A glutamate on one of the target's helices sits in the middle of this site, with an exposed β-strand edge to one side and a polar loop to the other. The target is a DUF5615 domain-containing protein from an unclassified Aureispira, possibly just one domain of it, and the binder is a nanobody. All structures and outcomes here are computed predictions, untested by experiment.

Target sequence: MPHKFIAYRAVDSELIAAMRSNQHEVYYATELDADTSEEALCQKANGERYILLTGDKAFAQELYENQRIQFGLMLVDVREENVHARAKVVLDAIDENQDQLIGNFATVTKQSVRLKVIQGA

Starting nanobody: EVQLVESGGGLVQPGGSLTLSCAASGSTSSIGTMAWYRQAPGKKRELVAGIASSGRTSYMDSVKGRFTISRDNAKNSVYLQMNSLRAEDTAVYYCAARLYYNPTVRYWGQGTLVTVSS

Structure prediction before any mutation:
């Protein structure tokens, strides 16, 4: 089932390409886009029902703890040097957990996915 | 078609342990992910743990560290080791299997009751 994602902070371009090839809508925000603030990305994610996807652990924790993301949050924490292998892990995790991505903070590692309920979601 | 049969439910005291088993039969080569769900009275069915054919697991935070999902691909079986059981774990536990090609198609077992009570 396709999902909608906003990719921001430490997300591989190969992952984005692989997600798009698997029918997911991905809005790719870069750290260099000075016209798109973090607040605007969070508002877009919540208002337009995008899952926020990040590879930045500290950022993901801050978003979760401060309830800045309400629809869905995914942290990619895959310790794999090969970029295509990392993308496969994430795509498999999305497929394996597709009905659990909305309303949860998912932390994806190579071996496991941890799911935490987003409060107020 | 896939058929799923659970076993291992029962009555256990708080702090106790149980192992649930689920055997799949039929078109088992199409199975991608196997999982355990649970449903307590008056609550919606919720994921407990899942395991892909690769062995990658998923856990709800509430059971992580207490429950362990495992899979024996040769026997087409999935297991849930439940330790440190609590009253809030009381529920009917369902085995589920999802097809590799079509993730919206899911098969369910009939369920097995786990009661945690002193």
């Amino acid at each position: 089932m396709p999902h909608k994602f906003i990719a921001y902070r430490a997300v591989d371009s190969e992952l984005i390409a692989a997600m798009r090839s698997n029918q997911h809508e991905v809005y790719y925000a870069t750290e260099l886009d000075a016209d798109t603030s973090e607040e605007a990305l969070c508002q877009k994610a919540n208002g337009e029902r995008y899952i926020l996807l990040t590879g930045d652990k500290a950022f993901a924790q801050e978003l979760y703890e401060n309830q800045r993301i309400q629809f869905g949050l995914m942290l990619v924490d895959v310790r794999e040097e090969n970029v295509h292998a990392r993308a496969k892990v994430v795509l498999d995790a999305i497929d394996e957990n597709q009905d659990q991505l909305i309303g949860n903070f998912a932390t994806v590692t190579k071996q496991s996915v941890r799911l935490k309920v987003i409060q107020g979601a | 078609e896939v058929q799923l049969v659970e076993s291992g439910g029962g009555l256990v005291q708080p702090g106790g342990s149980l192992t649930l088993s689920c055997a799949a039969s039929g078109s088992t080569s199409s199975i991608g992910t196997m999982a355990w769900y649970r449903q307590a009275p008056g609550k919606k069915r919720e994921l407990v743990a899942g395991i892909a054919s690769s062995g990658r697991t998923s856990y709800m935070d509430s059971v992580k560290g207490r429950f362990t999902i495992s899979r024996d691909n040769a026997k087409n079986s999935v297991y849930l080791q439940m330790n440190s059981l609590r009253a809030e774990d009381t529920a009917v536990y369902y085995c589920a299997a999802r097809l590799y090609y079509n993730p919206t198609v899911r098969y369910w077992g009939q369920g097995t009751l786990v009661t945690v009570s002193s």

Numbering runs sequentially along each chain and follows no antibody scheme. That glutamate is target Glu96. In the starting model, binder Ala52 rests against it, and binder Arg56 forms salt bridges with it and target Asp92. The backbone of binder Thr57, Tyr59 and Asp61 pairs with the target stretch from Gln111 to Leu115, while binder Ser58 hydrogen-bonds to target Asn97. From CDR3, Arg98 reaches the target backbone at Asp95 and Glu96, and Arg106 pairs with target Asp99.

Each step makes one or more replacements in the best nanobody so far, which I call the baseline.

Step 1, Arg56→Gly/Arg106→Tyr, scores far below the starting design. Glycine strips CDR2 of the salt bridges to target Asp92 and Glu96 and a hydrogen bond to the backbone of target Lys110, while tyrosine removes the charge opposite target Asp99. The variant has no reliable placement, and this pair alone cannot show which loss matters.

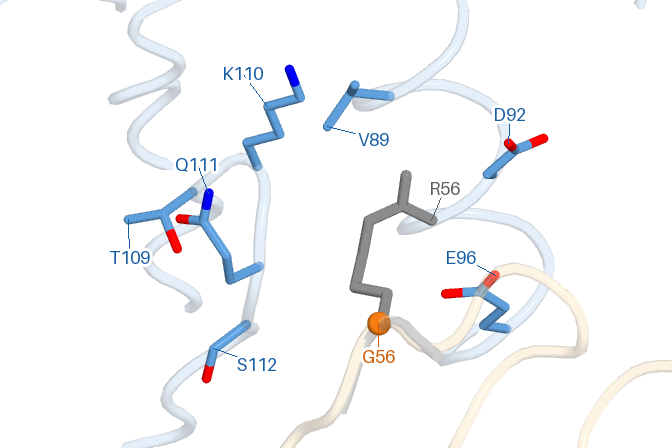
Arg56→Gly laid onto the earlier pose, with the old side chain gray, the new residue orange and target residues, including Asp92 and Glu96, blue. Dashes in these pictures mark polar contacts in a single prediction; the text counts only contacts that most of the models share.

Step 2, Gly32→Ser/Arg106→Tyr, is predicted to boost binding and becomes the baseline. Binder position 32, in CDR1, makes no lasting target contact either way. Tyr106 swaps the salt bridge to target Asp99 for a hydrogen bond, so a neutral partner appears acceptable there. Neither replacement can take sole credit, but the result points to losing Arg56 as the trouble in step 1.

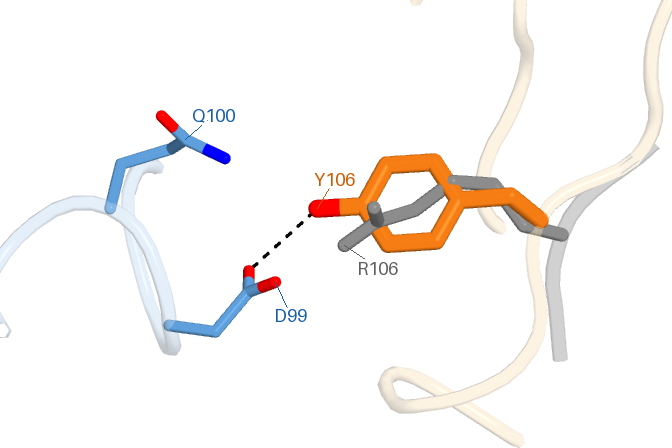
Arg106→Tyr beside target Asp99 and Gln100, with the old binder laid onto the new pose.

With Thr57→Ser/Tyr106→Asp, step 3 scores below the baseline and is dropped. Ser57 keeps the main-chain hydrogen bond to target Val113, which needs no particular side chain. Asp106 loses touch with target Asp99, plausibly because two carboxylates repel, although the missing methyl at binder position 57 could also matter. A new contact between binder Pro103 and target Met1 does not compensate.

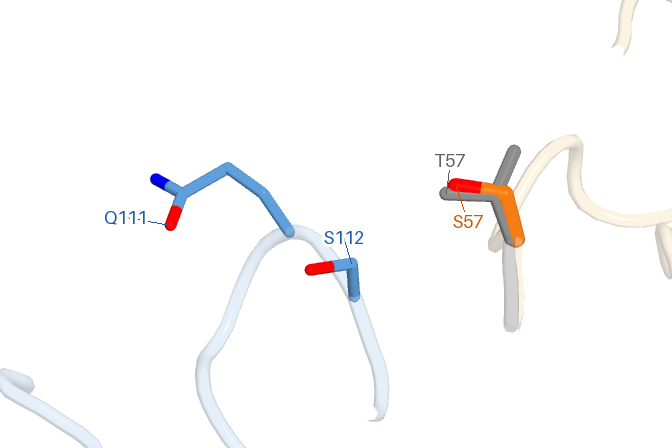
Thr57→Ser next to target Gln111 and Ser112.

Step 4 tries Ala52→Tyr/Arg56→Gly, which is predicted to diminish binding sharply. Both original CDR2 residues touch target Glu96. The pair puts a bulky ring where a methyl sat and removes the neighboring positive charge. Either could explain why no convincing complex emerges, and the baseline stays.

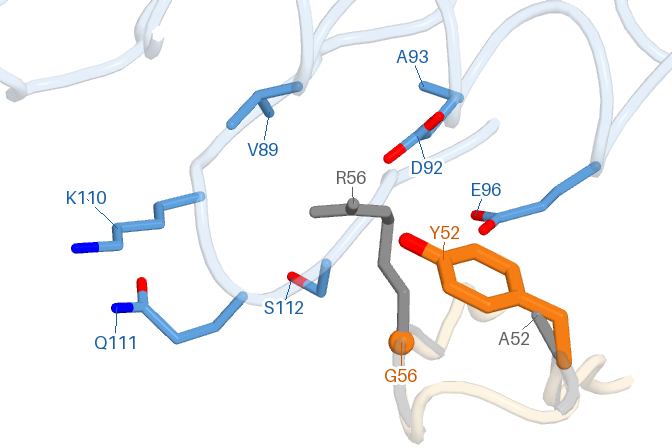
Ala52→Tyr/Arg56→Gly overlaid on the earlier pose, near target Asp92, Ala93 and Glu96.

Arg56→Lys, alone in step 5, scores far below the baseline. The charge is preserved, yet the model cannot settle on a binding position. Arginine's flat guanidinium group donates hydrogen bonds in several directions, here to target Asp92, Glu96 and the Lys110 backbone. Lysine is shorter and ends in a single amine, so it probably cannot span the same partners.

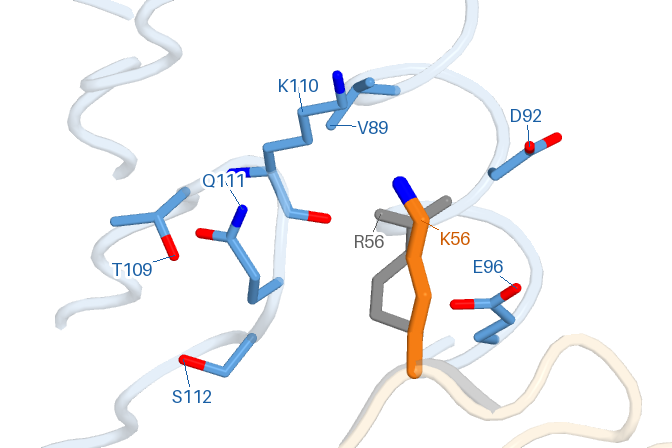
Arg56→Lys placed on the earlier pose among target Asp92, Glu96 and Lys110.

In step 6, Ala52→Val is predicted to diminish binding greatly and is discarded. Alanine's methyl lies against target Glu96, whereas the valine variant has no dependable pose. My inference is that this spot is too tight for a branched side chain, which could push the glutamate away from its other partners.

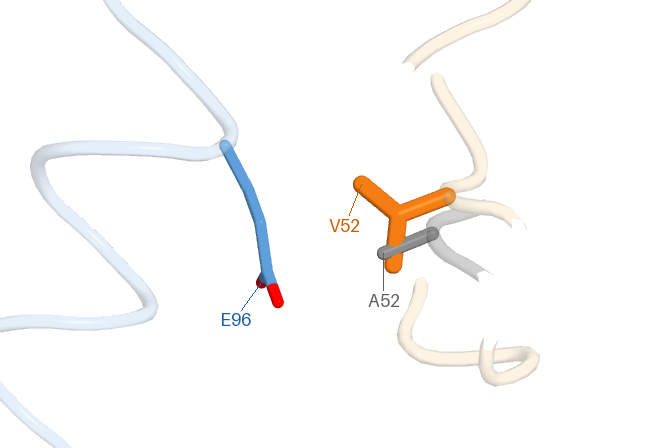
Ala52→Val beside target Glu96.

Step 7, Ser58→Trp/Thr104→Ile, scores below the baseline. Tryptophan spreads across target Glu96, Asn97 and Val113 but gives up serine's hydrogen bond to Asn97. In CDR3, Thr104 only grazes target Met1, and isoleucine makes no persistent contact. The extra packing may be a poor trade for the hydrogen bond, though the two replacements are not separated. Neither is kept.

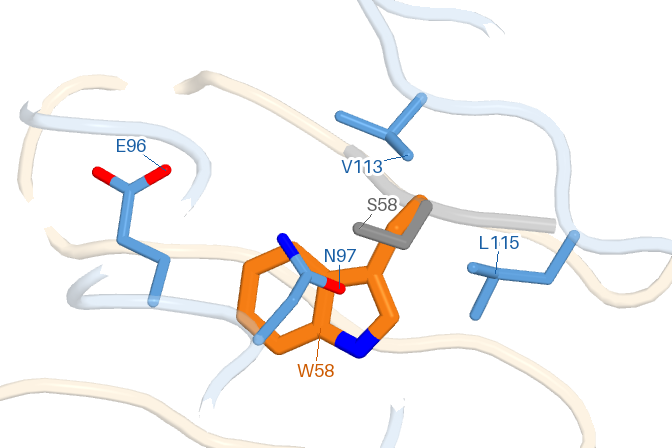
Ser58→Trp with target Glu96, Asn97, Val113 and Leu115.

For step 8, Ser54→Val/Ser58→Asn, the prediction is severely diminished binding. These CDR2 serines hydrogen-bond to target Glu96 and Asn97, respectively. Valine's side chain cannot make such a bond, and asparagine holds its polar atoms farther out. Without a trustworthy complex to inspect, either or both could be responsible.

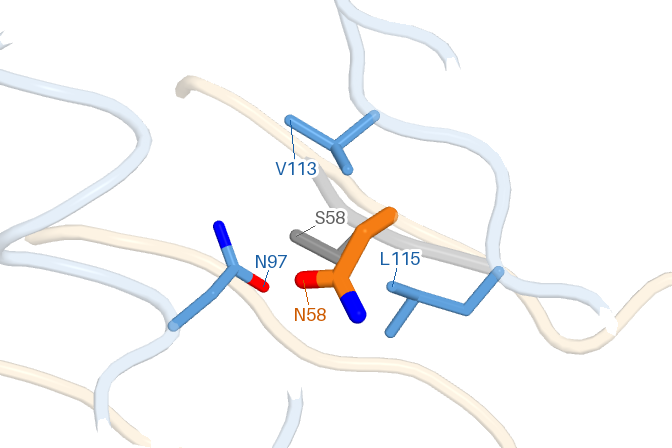
Ser58→Asn superimposed on the earlier pose by target Asn97, Val113 and Leu115.

Tyr106→Pro puts step 9 below the baseline. The tyrosine's hydrogen bond to target Asp99 disappears, and proline finds no stable contact. Binder Arg98 picks up a salt bridge to that aspartate but releases the backbone of target Glu96. Proline also restricts the main chain and lacks an amide hydrogen, so some of the cost may come from reshaping CDR3.

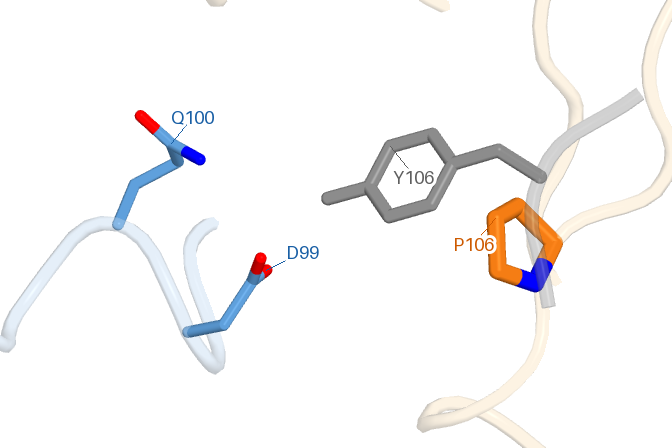
Tyr106→Pro near target Asp99 and Gln100.

Step 10 combines Arg56→Gln/Arg98→Gln and scores far below the baseline. Both arginines converge on the target helix: Arg56 on its acidic side chains, Arg98 on the backbone of Asp95 and Glu96. Glutamine can hydrogen-bond but has less reach and no charge, which may be why the variant finds no well-defined position.

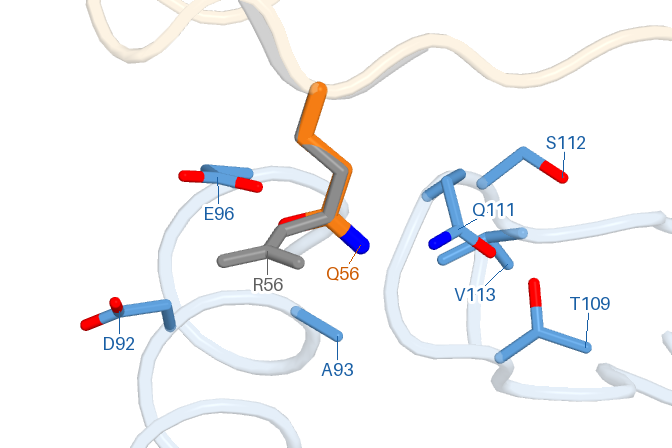
Arg56→Gln laid onto the earlier pose, facing target Asp92 and Glu96.

On its own, Arg56→Ala in step 11 is predicted to diminish binding drastically. A methyl cannot replace the salt bridges to target Asp92 and Glu96 or the bond to the target Lys110 backbone, and the pose becomes uncertain. Because alanine lacks glycine's unusual flexibility, losing the side chain looks sufficient to explain steps 1 and 4.

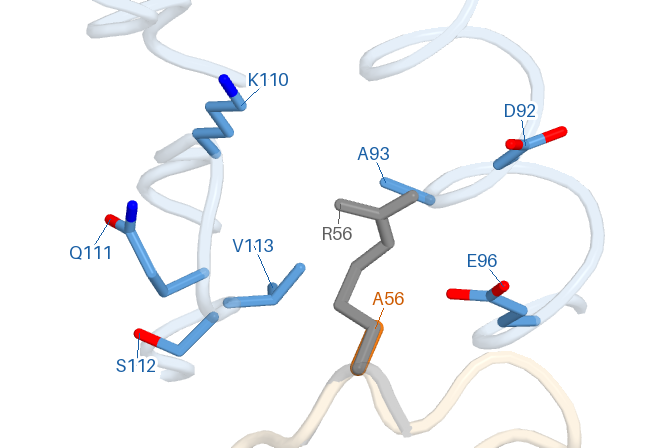
Arg56→Ala overlaid on the earlier pose with target Asp92, Glu96 and Lys110.

Step 12, Ser58→Thr, scores above the baseline and is carried forward. Threonine retains the hydrogen bond to target Asn97 and adds packing against that residue and target Val113 and Leu115. Binder Arg56 also gains contact with target Ser112. The added methyl seems to fill a small nonpolar space beside the strand without sacrificing the polar interaction.

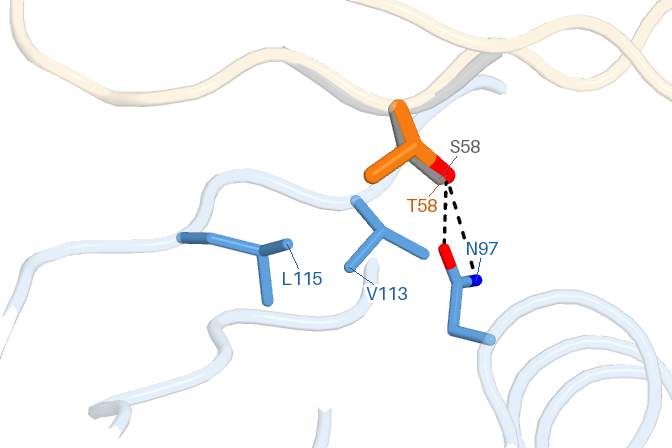
Ser58→Thr among target Asn97, Val113 and Leu115.

Thr33→Ala/Thr58→Asp, in step 13, is predicted to diminish binding heavily. Alanine shortens a CDR1 side chain that leans on target Glu96. Aspartate would bring a charge beside the nonpolar target Val113 and Leu115, where shedding water is likely to be costly. No credible pose results, so both explanations remain tentative.

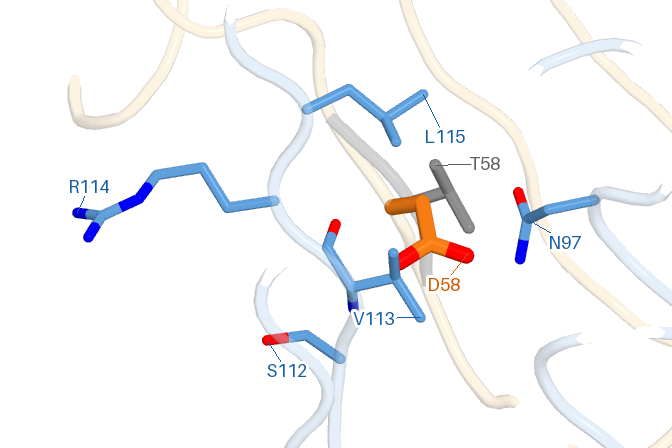
Thr58→Asp set on the earlier pose near target Asn97, Val113 and Leu115.

Step 14, Thr58→Asn/Pro103→Asn, lands far below the baseline. Asn58 lacks the hydroxyl and methyl that fit against target Asn97, Val113 and Leu115. Replacing binder Pro103 may loosen a stretch of CDR3 whose backbone bonds to target Gln98. As in step 8, a variant carrying Asn58 cannot be placed reliably, but a second replacement again clouds the cause.

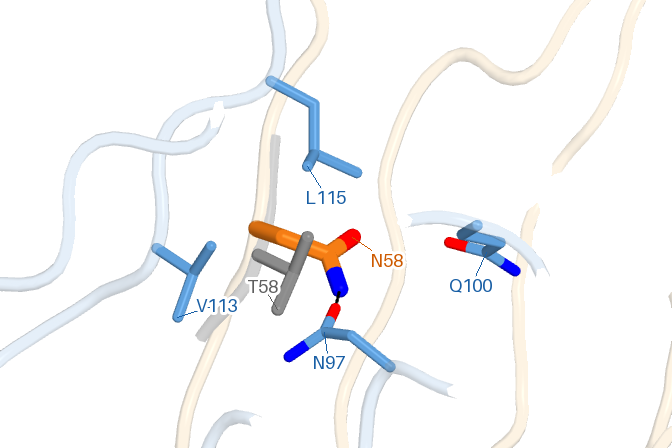
Thr58→Asn with target Asn97, Gln100, Val113 and Leu115.

In step 15, Pro103→Arg/Thr104→Pro leaves predicted binding about unchanged, so the baseline stays. Arg103 loses the backbone bond to target Gln98, and Pro104 only skims the target loop, much as threonine did. Binder Tyr101 takes over the bond to Gln98 and settles against target Glu96 as binder Thr33 loses that contact. This part of CDR3 seems able to trade contacts at little cost.

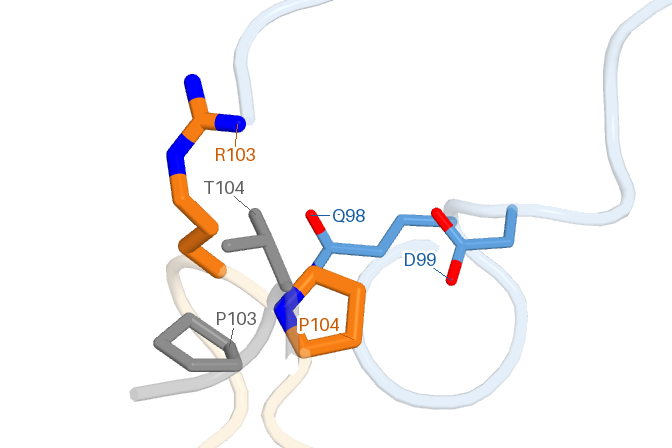
Pro103→Arg/Thr104→Pro alongside target Gln98 and Asp99.

Step 16 makes Thr33→Val/Tyr106→Leu, which is predicted to boost binding and becomes the baseline. Valine, shaped like threonine but nonpolar, still rests on target Glu96. Leu106 only brushes target Asp99, which instead gains a hydrogen bond from binder framework Tyr37 and a salt bridge from binder Arg98. That arginine lets go of the target Asp95 backbone. The gain could come from valine's packing, the aspartate's new partners, or both.

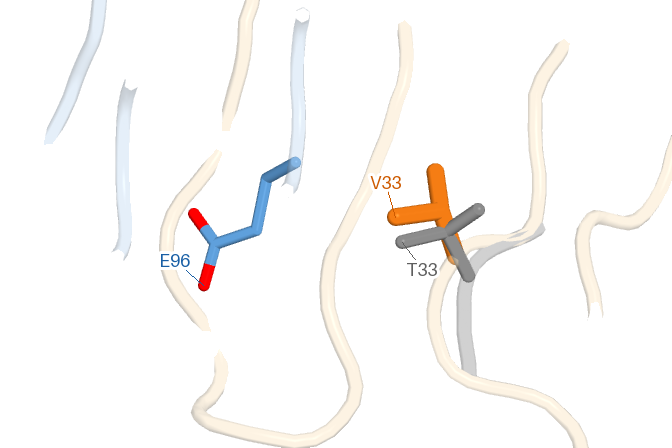
Thr33→Val next to target Glu96.

With Val33→Thr/Thr58→Leu, step 17 scores far below the baseline and yields no clear binding mode. Threonine at binder position 33 sat against target Glu96 in earlier baselines, so suspicion falls mainly on Leu58. Leucine suits the chemistry of target Val113 and Leu115 but cannot hydrogen-bond to target Asn97 through its side chain. Size alone is an incomplete explanation, since the Trp58 variant kept a pose.

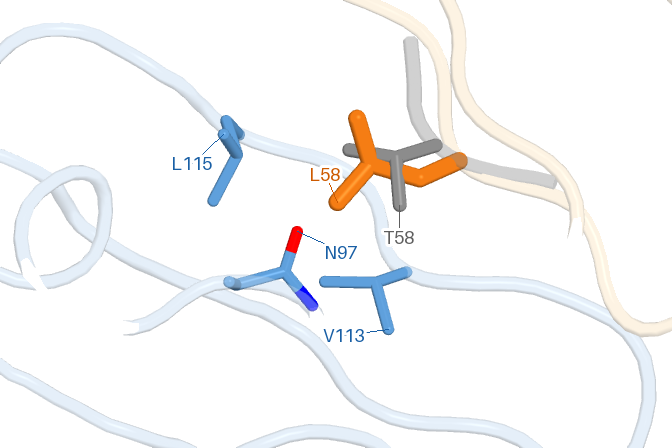
Thr58→Leu facing target Asn97, Val113 and Leu115.

Step 18, Arg56→Lys/Tyr59→Gln, is predicted to diminish binding and is not kept. Lysine bonds to the backbone of target Val89 and lies along target Gln111 and Ser112, giving up arginine's links to target Glu96 and Lys110. Gln59 preserves the strand pairing, but binder Tyr37 loses its bond to target Asp99. The missing salt bridge is a likely cost. The contacts do not explain why lysine retains a pose here and not in step 5.

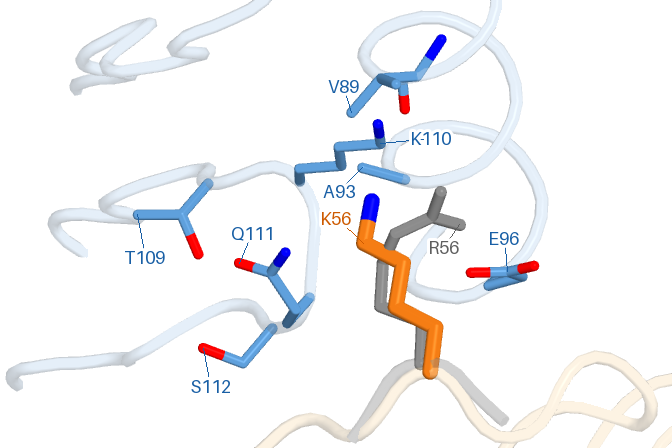
Arg56→Lys among target Val89, Glu96, Lys110, Gln111 and Ser112.

The best design overall is the one from step 16. It carries Gly32→Ser/Thr33→Val/Ser58→Thr/Arg106→Leu, scores far above the start and has a confidently predicted interface.

Final nanobody: EVQLVESGGGLVQPGGSLTLSCAASGSTSSISVMAWYRQAPGKKRELVAGIASSGRTTYMDSVKGRFTISRDNAKNSVYLQMNSLRAEDTAVYYCAARLYYNPTVLYWGQGTLVTVSS

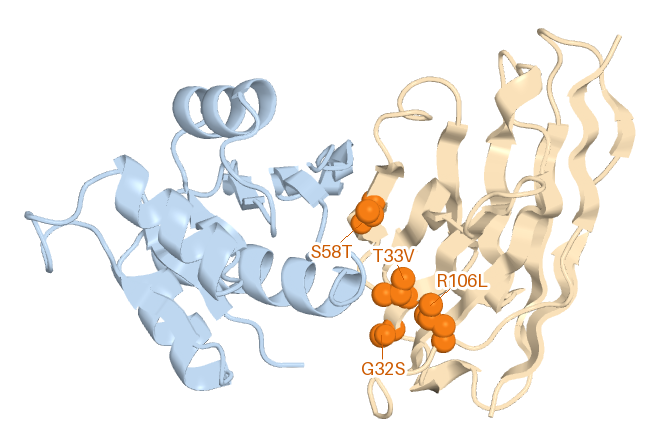
The whole final complex, with the target pale blue, the binder pale orange and the side chains that differ from the start as orange spheres.

The predictions favor a binder whose CDR2 and adjoining framework carry the interface. The backbone at binder positions 57, 59 and 61 pairs with the target strand. Binder Met60 supports this by contacting target Leu115, and binder Asp61 by forming a salt bridge with target Arg114. Around target Glu96, the preferred binder residues are arginine at 56, for its charge and reach, and a small alanine at 52. At binder position 58, threonine fares best, offering a hydroxyl to target Asn97 and a methyl toward target Val113 and Leu115.

CDR1 and CDR3 appear more accommodating. The models favor Val33 together with Leu106, leaving binder Tyr37 and Arg98 to engage target Asp99, and binder positions 103 and 104 can tolerate change. They argue against replacing binder Arg56, even with lysine, enlarging Ala52 or putting proline at 106. On the weaker evidence of paired replacements, they also disfavor aspartate at binder position 106, and aspartate, asparagine, leucine or tryptophan in place of the small hydroxyl-bearing residue at 58.